# Nanobody edits against a Sistotremastrum DRBM domain-containing protein

The site on this DRBM domain-containing protein from Sistotremastrum posed a problem of mixed chemistry. Its strands and loops, with part of a helix, set aromatic and aliphatic side chains among acids, lysines and glutamines. A binder had to cover the greasy patches while leaving nearby polar groups either paired or in water.

Target sequence, possibly a single domain of the protein: MPGQTEWQRFQALIRAHQFQTDDYLNKLNELAQQNHINLTWNDTSDGPSHDKLWQSYPTVGGEALGKFLQAAANRQAARGLSAREVYSQIRGL

Starting nanobody: EVQLVESGGGLVQTGDSLRLSCAASGSISTQSVYAWFRQAPGKQRELVARVDGDGVAYYADFAKVRFTISRDTAKQTVYLQMSSLRPEDTAVYYCAVLEGQTLYWGQGTQVTVSS

Predicted starting complex, target first:
Amino acid sequence: MPGQTEWQRFQALIRAHQFQTDDYLNKLNELAQQNHINLTWNDTSDGPSHDKLWQSYPTVGGEALGKFLQAAANRQAARGLSAREVYSQIRGL
Amino acid sequence: EVQLVESGGGLVQTGDSLRLSCAASGSISTQSVYAWFRQAPGKQRELVARVDGDGVAYYADFAKVRFTISRDTAKQTVYLQMSSLRPEDTAVYYCAVLEGQTLYWGQGTQVTVSS
């Protein structure tokens, strides 16, 4: 539709897809890839090298979605928590 | 450079309330996301709550009922109202702001909840 952002398109795709597992990070990445949505993850970390806290949030179509920022003990876990938040908020769970 | 200063921490009793404040210096977009994290002794820092530029808040499960995040955009200040405090809420509480793609942290304020 004219004027619809990639994030708006991705939200519609998420609403139409009930994930069968709790692997939200892989499922969102797969959904985005299959539908040509530019989904990337922005990661930062702080703390000592063996005890870092990681933070992550997504960018969709150039729109940084910091409202889904999450944190965890490793990068993949932070992305996973952020992905779960995206899925949950968009599907009303 | 953005700098964050937390205040309002202290020693309180179980069941008490406490309000944390965090003032940001420097130029910050009204669309930036403010957050509170906490770190208890021997544990990893965890998200407590965040609020986006539209005032929409998210809370960790342990905070959903007892804590409220809010912001004053004109003052570049975020607040955490904590109610019904429990000993397990004892932690250093950190303010954070995501400005652009850079996450800035405060130095933390101690909250200690005694039985």
């Amino acid at each position: 539709m004219p004027g619809q952002t990639e994030w708006q398109r991705f939200q519609a795709l998420i609403r139409a897809h009930q994930f069968q597992t709790d692997d939200y990070l892989n499922k969102l990445n797969e959904l985005a890839q299959q539908n040509h949505i530019n989904l990337t993850w922005n990661d930062t970390s702080d703390g000592p090298s063996h005890d870092k806290l990681w933070q992550s949030y997504p960018t969709v179509g150039g729109e940084a979605l910091g409202k889904f920022l999450q944190a965890a003990a490793n990068r993949q876990a932070a992305r996973g928590l952020s992905a779960r938040e995206v899925y949950s908020q968009i599907r009303g769970l | 450079e953005v700098q964050l200063v937390e205040s309002g921490g202290g020693l309180v009793q179980t069941g008490d309330s406490l309000r944390l404040s965090c003032a940001a210096s420097g130029s910050i977009s009204t669309q930036s996301v403010y957050a509170w994290f906490r770190q208890a002794p021997g544990k990893q820092r965890e998200l407590v709550a965040r609020v986006d530029g539209d005032g929409v808040a998210y809370y960790a499960d342990f905070a959903k009922v007892r804590f409220t995040i809010s912001r004053d955009t004109a003052k570049q200040t975020v607040y955490l109202q904590m109610s019904s405090l429990r000993p397990e809420d004892t932690a250093v509480y950190y303010c954070a702001v995501l400005e652009g793609q850079t996450l800035y942290w405060g130095q933390g304020t101690q909250v200690t909840v005694s039985s």

Residues were numbered sequentially along each chain, without an antibody numbering scheme. Every structure and every effect on binding described here came from computation, not experiment.

In the starting model, the binder's CDR1 met target G66 through V33. In CDR2, R50, D52 and Y58 lay along the target's K67 to Q70 loop and its helical E85. In CDR3, L98 rested on target Y57 and L69, and L103 on target Q55. Binder framework residues F37, Q44, R45 and W105 covered target D46, D51, L53, Q55, A71 and A73. A script chose the edits, and each candidate was built on and compared with the running best, initially this design.

## Q101V

Predicted binding to the target was reduced after Q101V. The binder's Q101, in CDR3, had only grazed target N42, T44 and Y57, and the valine candidate could not be placed with confidence. Such light contacts did little to explain the loss, though a polar side chain may have suited this rim better than a hydrophobic one. The edit was dropped.

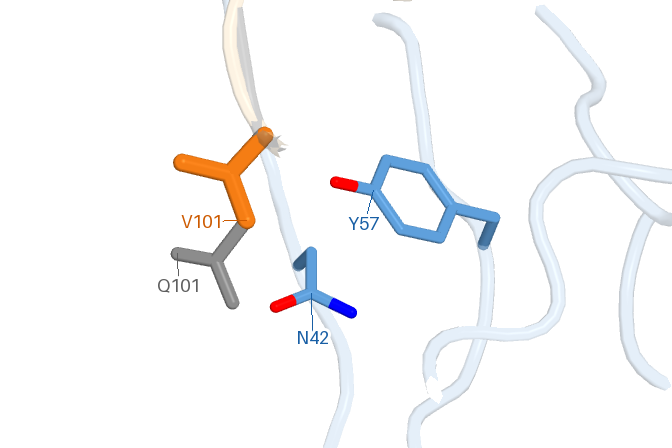
Q101V near target N42 and Y57, with the old side chain in gray, the new one in orange and target residues in blue. In every panel, a dashed line is a polar contact in that particular model; the text follows the consensus of the predictions, so the two can differ.

## L98Y

The predicted effect of L98Y on binding was strongly unfavorable. The CDR3 leucine had nestled against target Y57 and L69, a natural hydrophobic pairing. With tyrosine, no reliable binding geometry emerged. A rigid ring tipped with a hydroxyl was plausibly a poor match for the space that leucine filled, and L98 stayed.

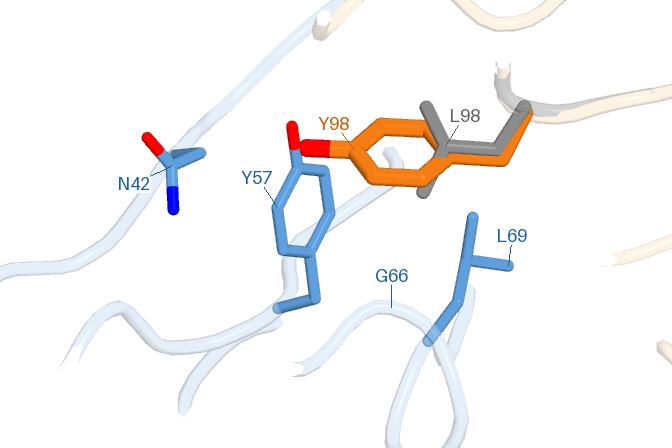
L98Y laid onto the earlier pose, with target N42, Y57, G66 and L69.

## D52T and Y58S

Under D52T and Y58S together, computed affinity moved downward. In the binder's CDR2, D52 had leaned on target K67, while Y58 had hydrogen-bonded to target Q70 and lain against Q70 and E85. The pair removed a negative charge and a broad ring, and the candidate's placement became uncertain. Either change could have been responsible, and neither was kept.

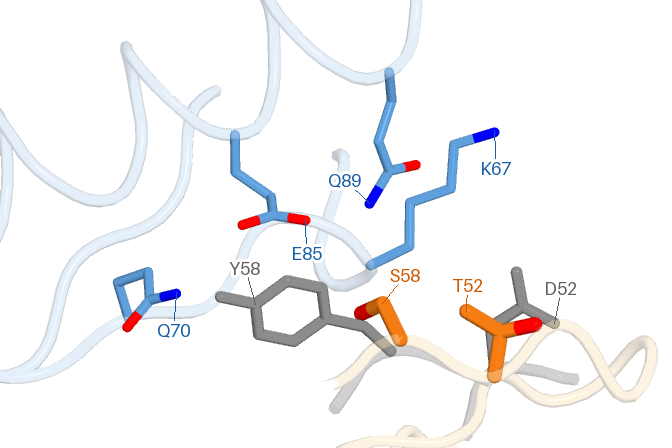
D52T and Y58S with target K67, Q70, E85 and Q89.

## R50W and L98F

With R50W and L98F, the binder was predicted to grip the target far worse. Its CDR2 residue R50 had hydrogen-bonded to the backbone of target K67 and L69, touched K67 and F68, and formed a salt bridge with E85. Binder L98 had covered target Y57 and L69. No dependable pose survived the two aromatic replacements. L98F echoed the earlier tyrosine, so tryptophan's share of the loss was unknown. Both were discarded.

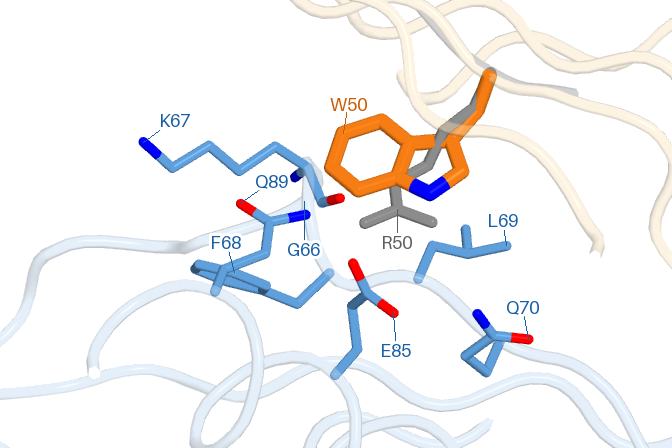
R50W superposed on the earlier pose, beside target G66 to Q70, E85 and Q89.

## V33G and L103I

After V33G and L103I, modelled binding fell sharply. Binder V33 had sat on target G66, whose lack of a side chain allows a close approach, and binder L103 had rested on target Q55. Glycine removed the valine's contact surface, while isoleucine moved a branch nearer the backbone. The complex was too uncertain to separate these effects, and the running best stood.

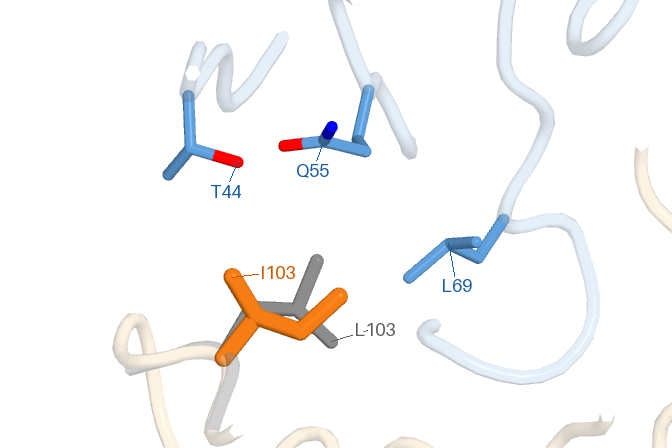
L103I overlaid on the earlier pose, with target T44, Q55 and L69.

## L103K

L103K had a strongly unfavorable predicted effect. The binder's CDR3 leucine had lain against target Q55, on a strand, and the lysine candidate found no convincing position. Lysine offers a long hydrocarbon stem but ends in a charge, which may have been costly to shield from water beside a neutral glutamine. The edit was not carried forward.

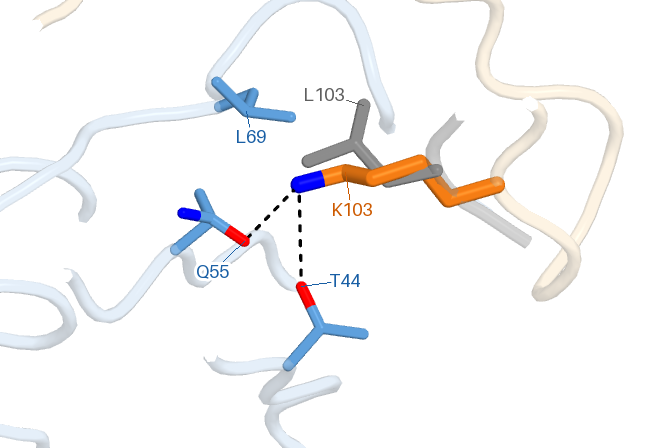
L103K among target T44, Q55 and L69.

## L98I

Under L98I, expected affinity declined. Isoleucine kept the size and hydrophobicity of the binder leucine that had touched target Y57 and L69, yet the pose was no longer trustworthy. Since the two differ only in where they branch, the result suggested that shape mattered here as well as greasiness. Leucine was retained.

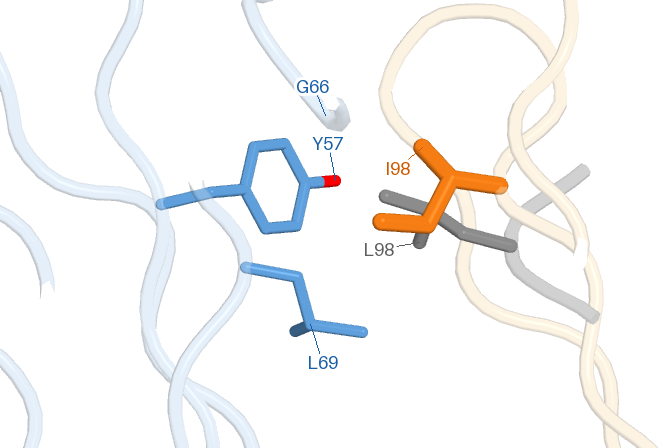
L98I facing target Y57, G66 and L69.

## S32A and Q101L

With S32A and Q101L, the binder gripped the target worse in the prediction. Its CDR1 residue S32 had made no lasting target contact, and Q101 had merely brushed target N42, T44 and Y57. The candidate had no settled pose. The loss resembled that with Q101V, consistent with a polar preference at 101, although S32A could have contributed. Both were dropped.

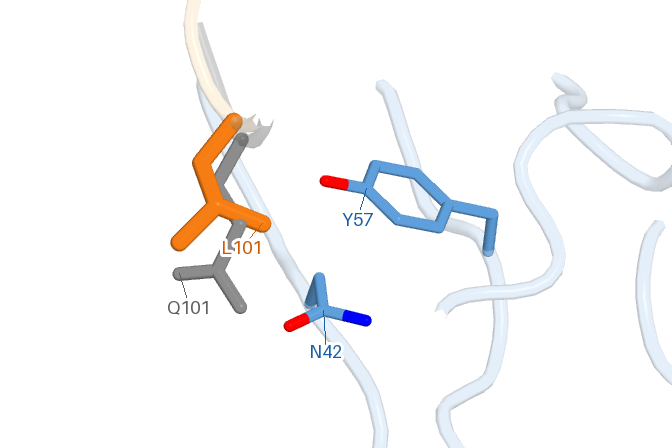
Q101L next to target N42 and Y57.

## V33W and D52Q

Predicted binding after V33W and D52Q was greatly reduced. Binder V33 and D52 had met adjacent target loop residues, G66 and K67, and the edited binder could not be docked reliably. Tryptophan may have crowded the close approach to the glycine, while glutamine lengthened and neutralized the side chain facing the lysine. Their effects were not separable, and neither was adopted.

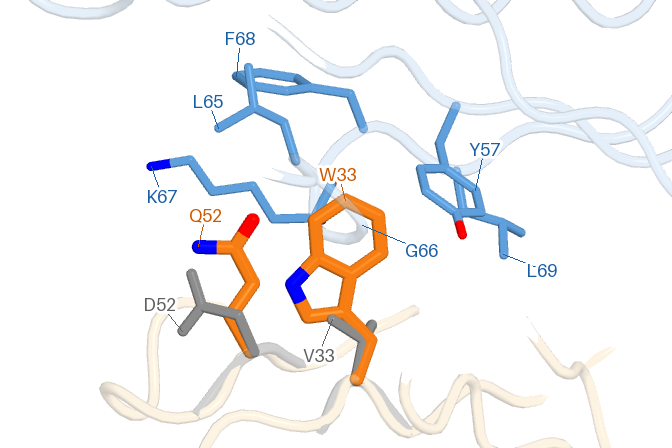
V33W and D52Q laid onto the earlier pose, with target Y57 and L65 to L69.

## S29G and V33Y

The computed effect of S29G with V33Y was strongly unfavorable. Binder S29, in CDR1, had no stable contact to lose, whereas V33 had touched target G66. No credible complex resulted. A ring too large for that spot was one explanation, but glycine could also have loosened CDR1. The running best was unchanged.

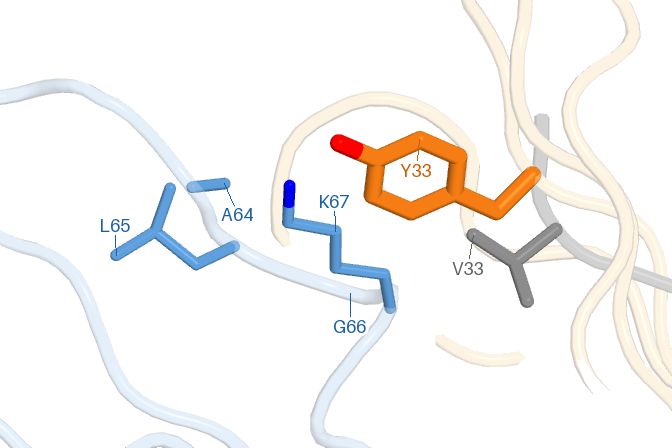
V33Y alongside target A64, L65, G66 and K67.

## V33H and G100W

Under V33H and G100W, predicted affinity dropped steeply. Binder V33 had rested on target G66, and G100 in CDR3 had just skimmed target Y57. Both edits put rings where small residues had been, and the binding mode became unclear. Crowding or the loss of glycine's backbone freedom might have accounted for it. Neither edit was kept.

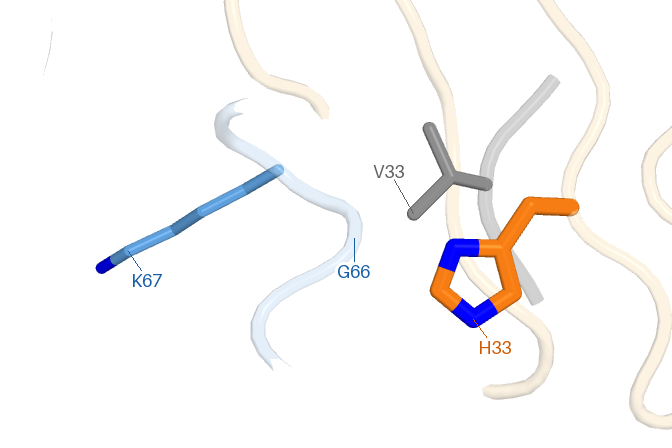
V33H near target G66 and K67.

## D52Y

With D52Y, the modelled grip on the target was much weaker. The binder's aspartate had lain against target K67 without a defined salt bridge, and tyrosine gave no pose that could be trusted. As a lone edit, this showed that position 52 was sensitive in its own right, perhaps to added bulk, lost charge or both. D52 remained.

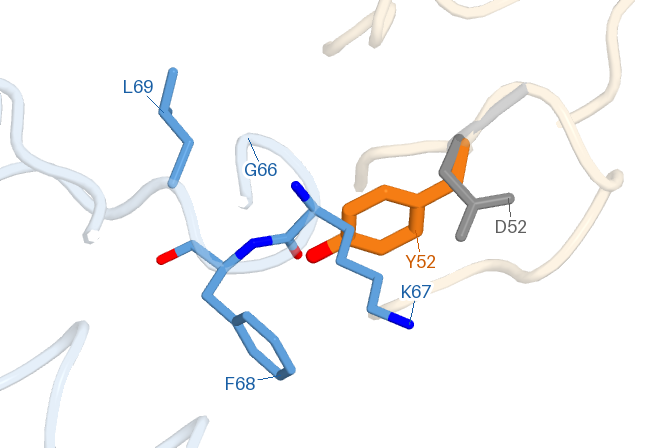
D52Y superposed on the earlier pose, with target G66, K67, F68 and L69.

## Y58L

Predicted binding after Y58L was about the same. The binder lost the tyrosine's hydrogen bond and packing with target Q70, but leucine kept contact with E85 and reached Q89. Elsewhere, binder V33 picked up target K67 and binder W105 picked up target L53. These gains may have offset the loss, and the Q70 hydrogen bond appeared dispensable. With no clear advantage, the edit was left out.

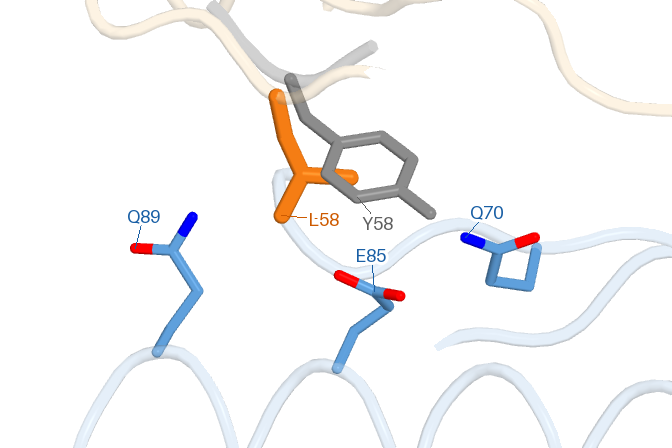
Y58L with target Q70, E85 and Q89.

## D52E

The predicted effect of D52E was strongly unfavorable. Glutamate preserved the charge of the binder aspartate beside target K67 and added only a methylene, yet the candidate lacked a well-defined pose. Charge alone was therefore insufficient. Together with the other replacements, this suggested a need for aspartate's particular short geometry, and the edit was dropped.

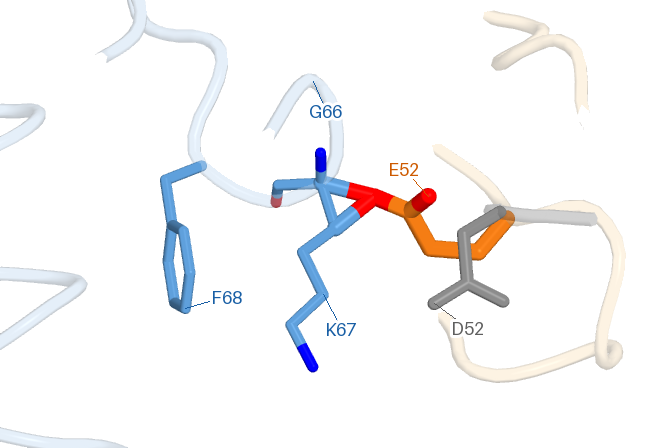
D52E beside target G66, K67 and F68.

## V33T and L98I

Under V33T and L98I, computed affinity moved far downward. The binder's contacts from V33 to target G66, and from L98 to target Y57 and L69, gave way to an uncertain pose. L98I alone had cost less, which implied a further penalty from threonine. It resembles valine in shape, so its hydroxyl may have been unwelcome against G66. Both edits were discarded.

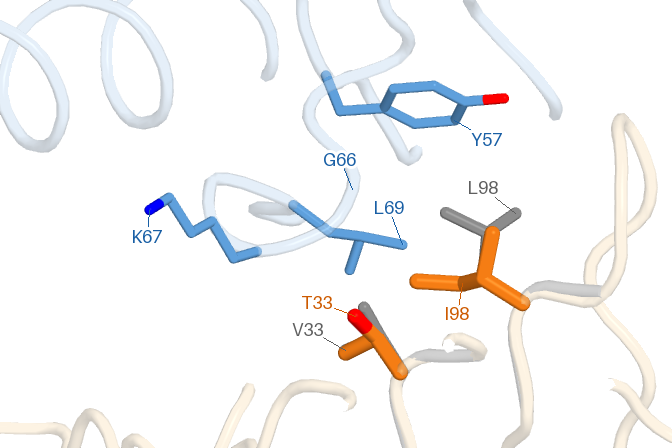
V33T and L98I overlaid on the earlier pose, with target Y57, G66, K67 and L69.

## R50E

With R50E, the binder was predicted to grip the target better. It gave up arginine's backbone hydrogen bonds, its packing with target K67 and F68, and its salt bridge to E85, and the glutamate simply rested on target L69. In the framework, binder Q44 gained a hydrogen bond to the backbone of target K52, and binder L47 met target Q70.

The local contacts did not explain the gain. One inference was that a shorter side chain, or the removal of positive charge near target K67, let the whole binder sit more comfortably. This candidate became the running best.

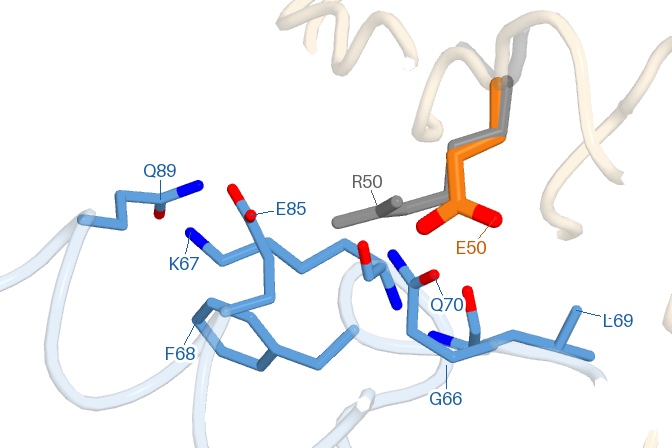
R50E with target G66 to Q70, E85 and Q89.

## Y58F and L98T

After Y58F and L98T, predicted binding was much reduced. In the new running best, binder Y58 had lain against target Q70 and E85, and binder L98 against target Y57, G66 and L69. The candidate could not be positioned with confidence. Because position 58 had earlier tolerated losing its hydroxyl, the smaller, more polar threonine at 98 was the likelier cause, though it was not isolated. Only R50E was carried on.

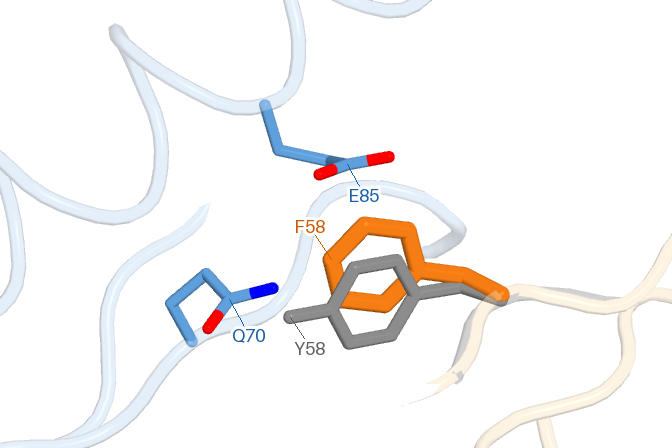
Y58F laid onto the earlier pose, with target Q70 and E85.

## L98G

L98G was computed to be strongly unfavorable for binding. It removed the whole binder side chain that had covered target Y57, G66 and L69, and no reliable complex remained. An unfilled hydrophobic patch and a floppier CDR3 were both plausible costs. As with the larger and differently branched replacements, leucine seemed the better fit, and it stayed.

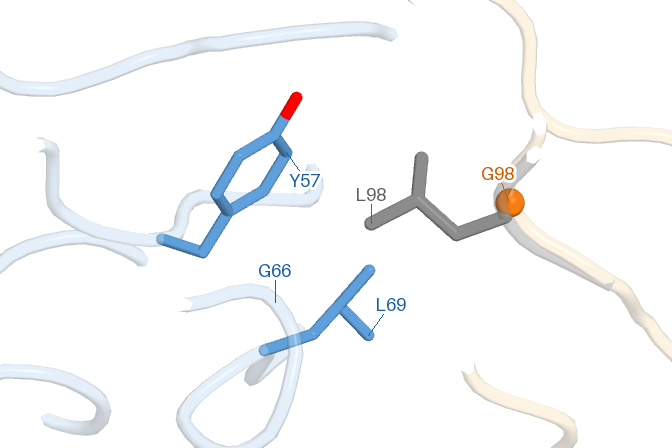
L98G superposed on the earlier pose, with target Y57, G66 and L69.

## E50Q and L103M

Under E50Q and L103M, predicted affinity moved far upward. Binder position 50 traded glutamate's contact with target L69 for a glutamine hydrogen bond to the backbone of target K67. Binder M103 kept leucine's contact with target Q55 and extended to L69. Binder W105 also gained contact with target Q55, while binder L47 lost target Q70.

Glutamine has glutamate's length but can donate a hydrogen bond, and flexible, uncharged methionine can reach along a hydrophobic surface. Both plausibly helped, but neither was tested alone. The pair was carried into the new running best.

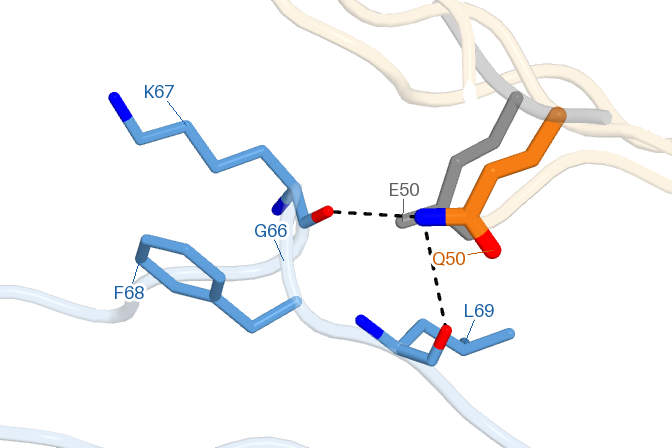
E50Q beside target G66, K67, F68 and L69.

## The final design

The best design overall differed from the start by R50Q and L103M. It was predicted to bind far better than the starting nanobody, with moderate confidence in the modelled interface.

Final sequence: EVQLVESGGGLVQTGDSLRLSCAASGSISTQSVYAWFRQAPGKQRELVAQVDGDGVAYYADFAKVRFTISRDTAKQTVYLQMSSLRPEDTAVYYCAVLEGQTMYWGQGTQVTVSS

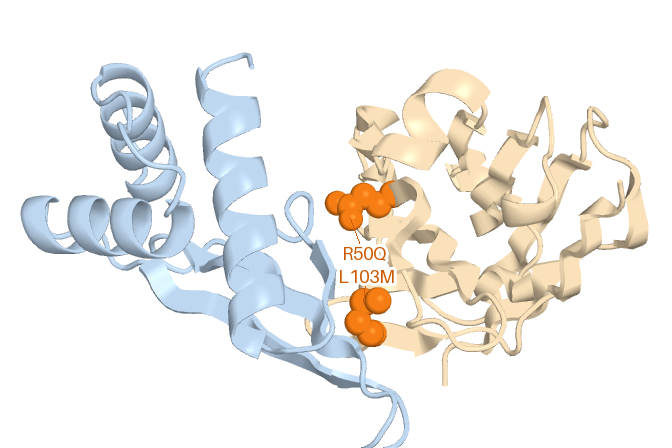
The whole final complex, with the target in pale blue, the binder in pale orange and side chains that differ from the start as orange spheres.

## What the predictions favored at this site

The predictions favored hydrophobic cover of target Y57 and L69 by binder L98. Every candidate that replaced this leucine fared worse, even with isoleucine. Nearby, the best design used methionine at 103 to span target Q55 and L69, whereas lysine there was heavily penalized.

Along the target's G66 to L69 loop, they favored compact binder side chains: valine at 33 against G66, aspartate at 52 against K67, and a mid-length polar residue at 50. Glutamine there, bonded to the K67 backbone and accompanied by M103, did best, and arginine's salt bridge to target E85 was expendable. Binder position 58 accepted tyrosine or leucine against E85.

The unedited framework carried the rest of the final interface. Binder R45 formed a salt bridge with target D46, while Q39 and Q44 hydrogen-bonded to target D51 and the K52 backbone. Binder F37 covered target L53 and A71, and W105 covered D46, L53 and Q55.

The predictions argued against lengthening or enlarging binder D52, changing the shape of L98, placing a positive charge at 103 and making Q101 hydrophobic. They also disfavored replacing V33, especially with a ring, although that evidence came entirely from paired edits.